How do you grip a surface where greasy side chains sit among charged ones? This site on an archaeal DUF2258 domain-containing protein mixes lysines, acidic residues, hydrophobic groups and the bare backbone of a strand. Our binder is a nanobody, and each mutant is compared with the template, the best design so far. All structures and binding effects here are computed, and would need experiments to confirm them.

Target: MSAEERLLSTGLVFVAGYAAKIRRTIFAQTRDDISNGVIEKTEVAKAMGNLNATLFKILIEKLNLDKRDVVRVRIPYTIDNGTIKWHWDKLEIEAYRKYEIPNLEEKVKEALSEAEATQ

Starting nanobody: QVQLVESGGGLVQAGDSLTLSCAASGRTFFILFMGWFRQHPGKEREFVASINWIDGSTYYADSVKGRFTISRDDVKNMVYLQMNSLKPEDTAVYYCAALELVAVPGVLRSRDYWGQGTQVTVSS

Co-folded model of the target and the binder:
Amino acid sequence: MSAEERLLSTGLVFVAGYAAKIRRTIFAQTRDDISNGVIEKTEVAKAMGNLNATLFKILIEKLNLDKRDVVRVRIPYTIDNGTIKWHWDKLEIEAYRKYEIPNLEEKVKEALSEAEATQ
Amino acid sequence: QVQLVESGGGLVQAGDSLTLSCAASGRTFFILFMGWFRQHPGKEREFVASINWIDGSTYYADSVKGRFTISRDDVKNMVYLQMNSLKPEDTAVYYCAALELVAVPGVLRSRDYWGQGTQVTVSS
Repeated sequence: MSAEERLLSTGLVFVAGYAAKIRRTIFAQTRDDISNGVIEKTEVAKAMGNLNATLFKILIEKLNLDKRDVVRVRIPYTIDNGTIKWHWDKLEIEAYRKYEIPNLEEKVKEALSEAEATQ
Repeated sequence: QVQLVESGGGLVQAGDSLTLSCAASGRTFFILFMGWFRQHPGKEREFVASINWIDGSTYYADSVKGRFTISRDDVKNMVYLQMNSLKPEDTAVYYCAALELVAVPGVLRSRDYWGQGTQVTVSS
């Protein structure tokens, strides 16, 4: 069986938490591979460190995202000869910022007043 | 858009050295990798060398290890290929390539860019 391409996805996470999510995800995805001796735990940690350092430069240094902005990072990978090979050519990053609805409190108060009114 | 322009190709003798240059011009957002591929007559492009633009790590095809060296000037967005101990087998069109993270609606995606190629001919 050829090495199957796997997907690392953070799902939607705050920028402040991307590195921790990547750590949890990659170690969960490779648990059996480590147990079976396909890859060493230190090799997984090394690959994770490389990805997190690269994402820091993208998300923080280049994009200047705030810690409360939301991102989803997706990058496929394979395990090849005991190492993780990131498929950088398939990297995708989504970024979102909270939109504050203008006059939200006022609009809610108006809606509640209407609901309380008798027909 | 990124434009890649190669230079430095030519005709040389076996055993000679040659340096290829590639300039990335135009609007760049975030370069992930730059590198070189080559295409022998009648064959598909093959990988030669690349450099990770973020940490400077280099990567080489087995057929060129020890003879070719990739280097960069990340201020000018230039990449270089020093080719030493050239052999007739190195005769090919050499293409500069870049992998860039680009913004499309809703997402940042990797995208590859290619130069037009420069001919390297090594005579015996």

Numbering runs sequentially along each chain, without an antibody scheme. Initially, the binder's CDR1 loop meets the target's helical residues K57, I58, K62 and L63, plus loop residue W88. CDR2 touches target K57, while CDR3 follows the target from W88 to E94.

## F33N in CDR1

Which way does predicted binding move with F33N? Downward. Binder F33 rests against target W88, and with asparagine there is no reliable model of the complex. A small polar amide is probably a poor substitute for an aromatic ring beside tryptophan, so F33 stays.

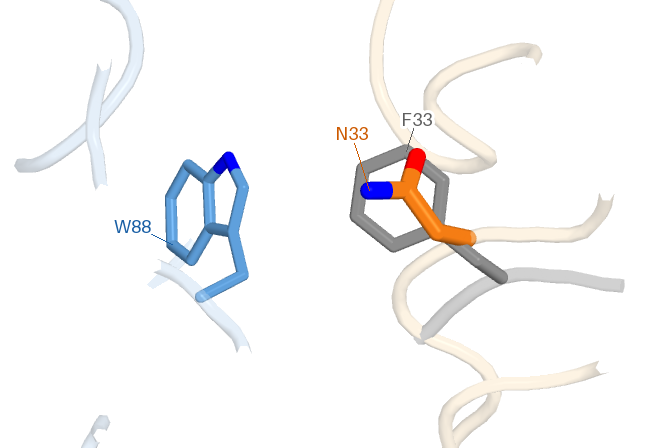
F33N beside target W88, with the old side chain gray, the new one orange and target residues blue. The close-ups each come from a single predicted structure, whose polar contacts are dashed; only those that persist from model to model count as bonds in the text.

## L32V in CDR1

Should the L32V mutant bind less or more tightly than the template? Far less tightly, by prediction. Binder L32 only grazes target I58, W88 and L91, yet the valine mutant cannot be placed with confidence. Such light contacts don't explain the loss, though leucine may help shape the loop. L32 is kept.

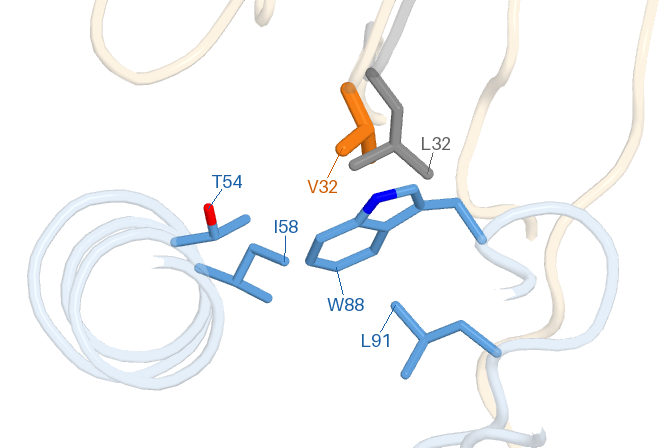
L32V with target T54, I58, W88 and L91.

## F30E in CDR1

Is F30E expected to bind worse than the template? Yes, far worse. Binder F30 lies against target K57, I58 and K62, whereas the mutant has no convincing bound arrangement. Glutamate might seem a natural partner for two lysines, but their hydrocarbon stems and the isoleucine probably suit a ring better. The change is dropped.

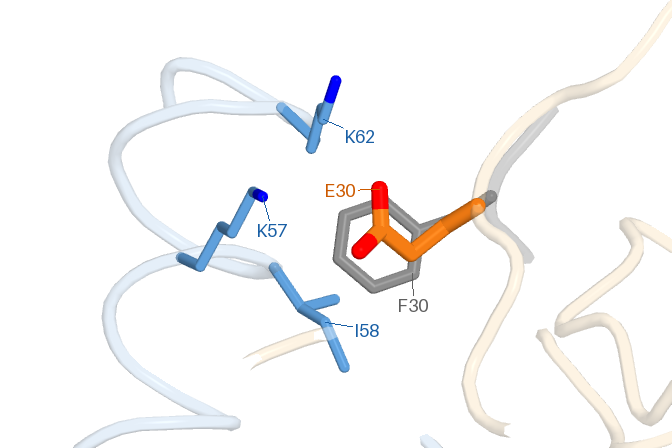
F30E with target K57, I58 and K62.

## R109A in CDR3

How does R109A fare against the template? It is predicted to fare worse. Binder R109 leans on target E92 and forms a salt bridge with it. Alanine has neither the reach nor the charge, which may be why the mutant's placement is uncertain. Arginine stays.

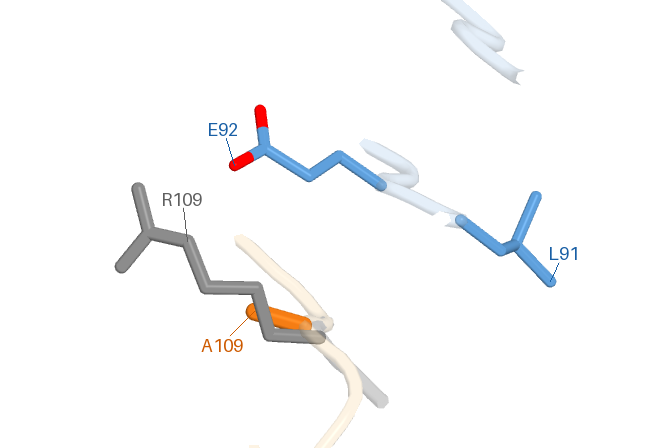
R109A near target L91 and E92.

## V107L in CDR3

Does V107L strengthen the binder's modelled hold? No, it stays roughly where it was. Binder V107 touches target E92, I93 and E94. Leucine keeps only E92, and binder R109 stops packing against that same glutamate. These particular contacts appear to be expendable, but with no gain the template keeps valine.

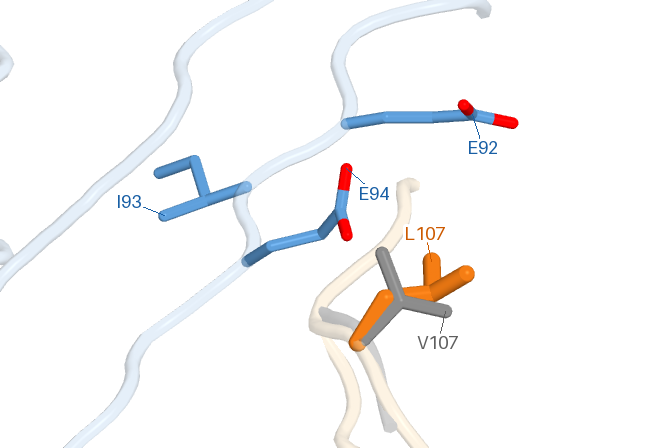
V107L along target E92, I93 and E94.

## F30H in CDR1

What does F30H do to the computed strength of the complex? It weakens it greatly. Binder F30's fit against target K57, I58 and K62 gives way to an unreliable model. Histidine is aromatic but smaller and more polar, suggesting that a ring alone is not enough. F30 remains.

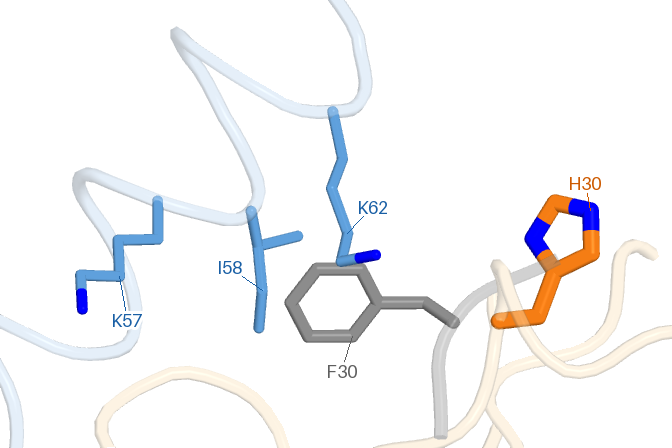
F30H with target K57, I58 and K62.

## G106V in CDR3

In which direction does G106V push predicted binding? Sharply downward. Binder G106 just brushes target E94, which says little about why the mutant lacks a dependable bound position. Glycine may allow a backbone bend or a close approach that branched valine cannot, and it stays.

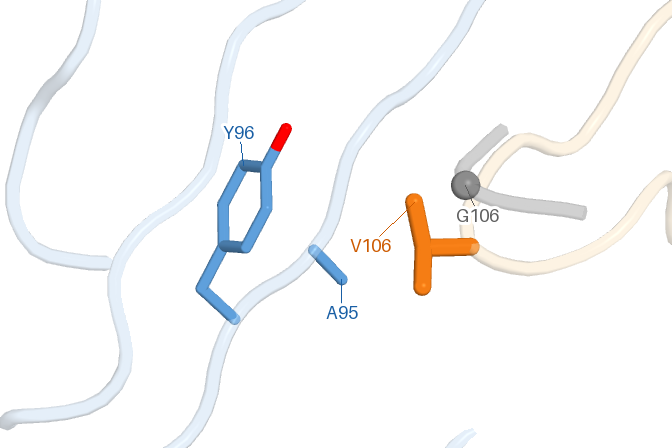
G106V near target A95 and Y96.

## R109G in CDR3

Is the R109G mutant expected to bind less or more avidly than the template? Much less avidly. Glycine removes the side chain that pairs with target E92, and no trustworthy complex emerges. Added backbone flexibility could explain why this costs more than alanine did. The template is unchanged.

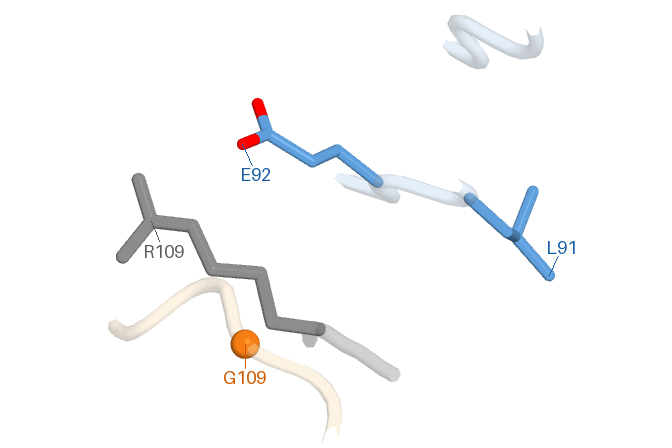
R109G laid onto the earlier design's pose, with target L91 and E92.

## R109K in CDR3

Should R109K bind worse than the template? No, the prediction is about the same. Lysine preserves both the packing and the salt bridge with target E92, so another long, positive side chain seems to serve. It offers no advantage, and R109 is retained.

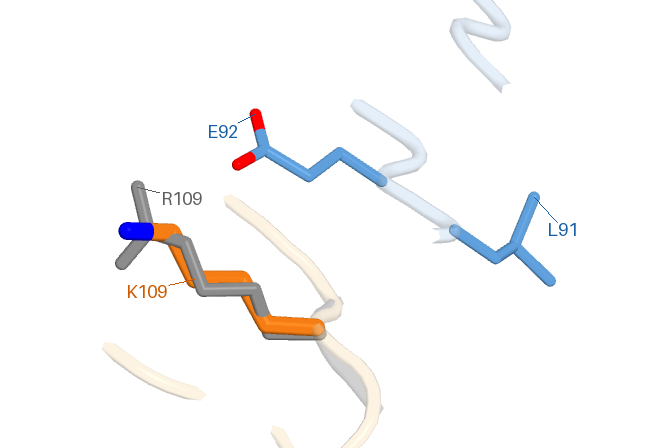
R109K near target L91 and E92.

## L101Y in CDR3

How does L101Y compare with the template? It fares far worse in the prediction. Binder L101 nestles against target I58 and L91, while the tyrosine mutant has no clear fit. A bulkier ring tipped with a hydroxyl may crowd this hydrophobic spot. Leucine stays.

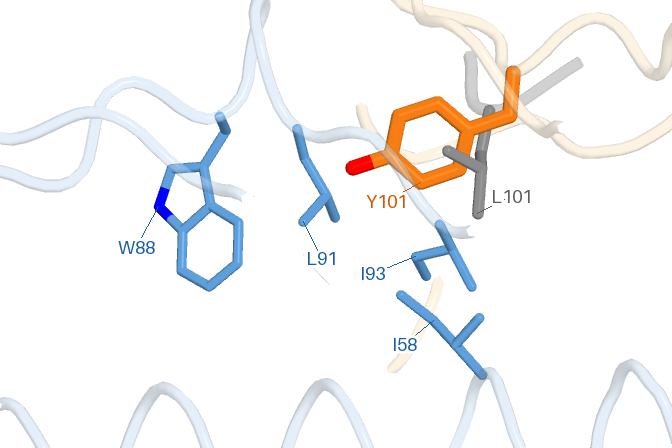
L101Y among target I58, W88, L91 and I93.

## N52F in CDR2

Does N52F strengthen the binder's grip? Yes, predicted binding becomes much stronger. Binder N52 makes no lasting contact with the target, but phenylalanine reaches target W88. Covering more of that broad ring plausibly outweighs the contact lost between binder L108 and target L63. This mutant becomes the template.

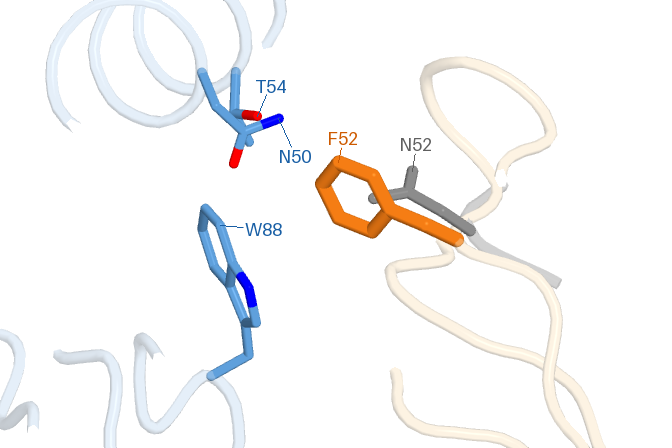
N52F with target N50, T54 and W88.

## I54S in CDR2

What does I54S do to the modelled strength of the complex? It strengthens it. Binder I54 packs against target T54 and K57. Serine still touches T54, adds a hydrogen bond to it, and bonds to K57 through its own backbone.

Elsewhere, binder F30 and F52 gain contact with target T54, and binder L32 settles against target W88. The small polar residue may let both loops sit closer. I54S joins N52F in the template.

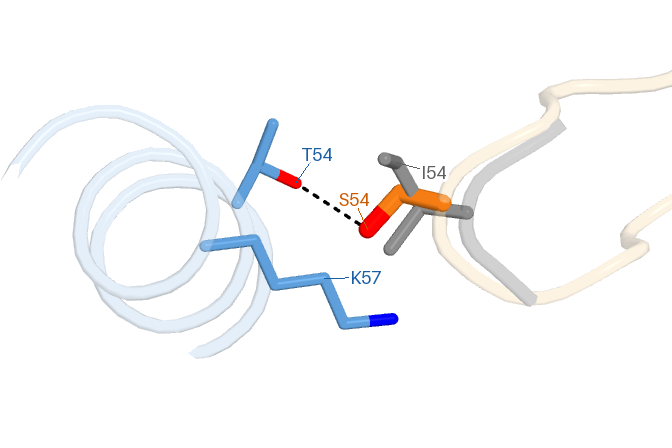
I54S beside target T54 and K57.

## R109K on the updated template

Where does predicted binding move with R109K now? Nowhere much; it stays about flat. Binder K109 still packs against target E92, this time without arginine's salt bridge. A long side chain, perhaps helped by its charge, may matter more than that exact pairing. R109 stays.

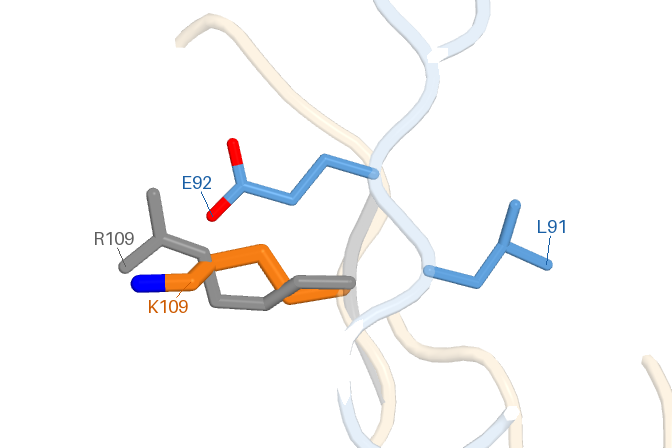
R109K with target L91 and E92.

## F30I in CDR1

Should F30I bind less or more tightly than the template? Far less tightly, by computation. Binder F30 spans target T54, K57, I58 and K62, while isoleucine reaches only I58 and K62.

Binder F29 also loses its packing against target I58 and K62, and binder L32 slips from target W88, although binder L108 regains target L63. Hydrophobicity without the ring's breadth appears insufficient, so F30 is kept.

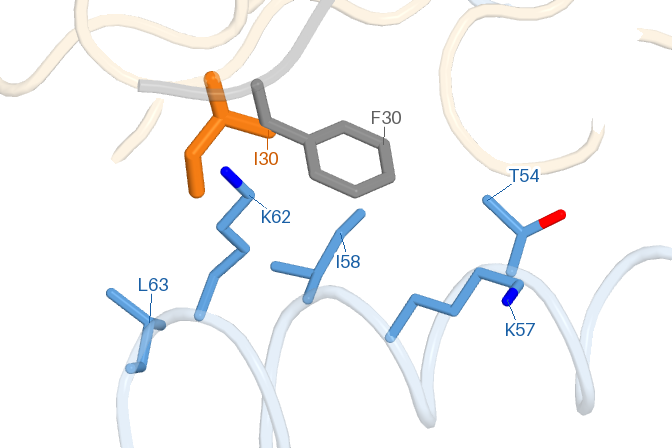
F30I with target T54, K57, I58, K62 and L63.

## V107I in CDR3

Is V107I predicted to bind worse than the template? No, about the same. In this template, binder V107 contacts target E92 and E94, and isoleucine does likewise. The extra carbon seems to add nothing useful, and valine remains.

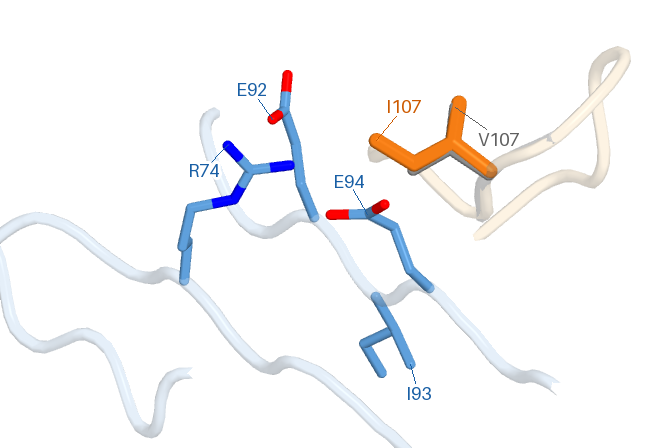
V107I with target R74, E92, I93 and E94.

## What this target wants

The best design carries N52F and I54S, and is predicted to bind far better than the start, with a confidently modelled interface.

Final nanobody: QVQLVESGGGLVQAGDSLTLSCAASGRTFFILFMGWFRQHPGKEREFVASIFWSDGSTYYADSVKGRFTISRDDVKNMVYLQMNSLKPEDTAVYYCAALELVAVPGVLRSRDYWGQGTQVTVSS

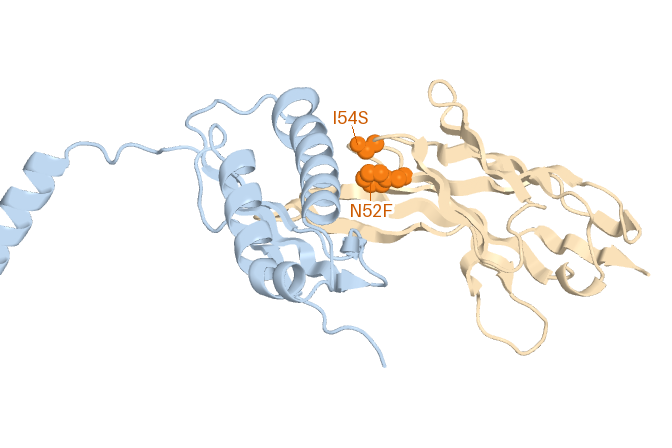
The final complex, with the target pale blue, the binder pale orange and the N52F and I54S side chains as orange spheres.

The predictions favor broad nonpolar rings at three binder positions: F30 against the target's helical surface, and F33 and F52 against target W88. At binder position 54 they prefer a small hydrogen-bonding serine, which partners target T54.

In CDR3, they favor leucine at 101 against target I58 and L91, and arginine or lysine at 109 beside target E92. Binder position 107 accepts valine, leucine or isoleucine. Binder L108 and S110 form backbone hydrogen bonds with the target strand, and binder F29 and L99 add packing, though none of these four was varied.

The predictions argue against polar replacements for binder F30 or F33, trading the F30 ring for isoleucine, trimming R109 to alanine or glycine, and enlarging L101 to tyrosine. They also favor keeping binder L32 and G106, where valine is costly even though both start out scarcely touching the target.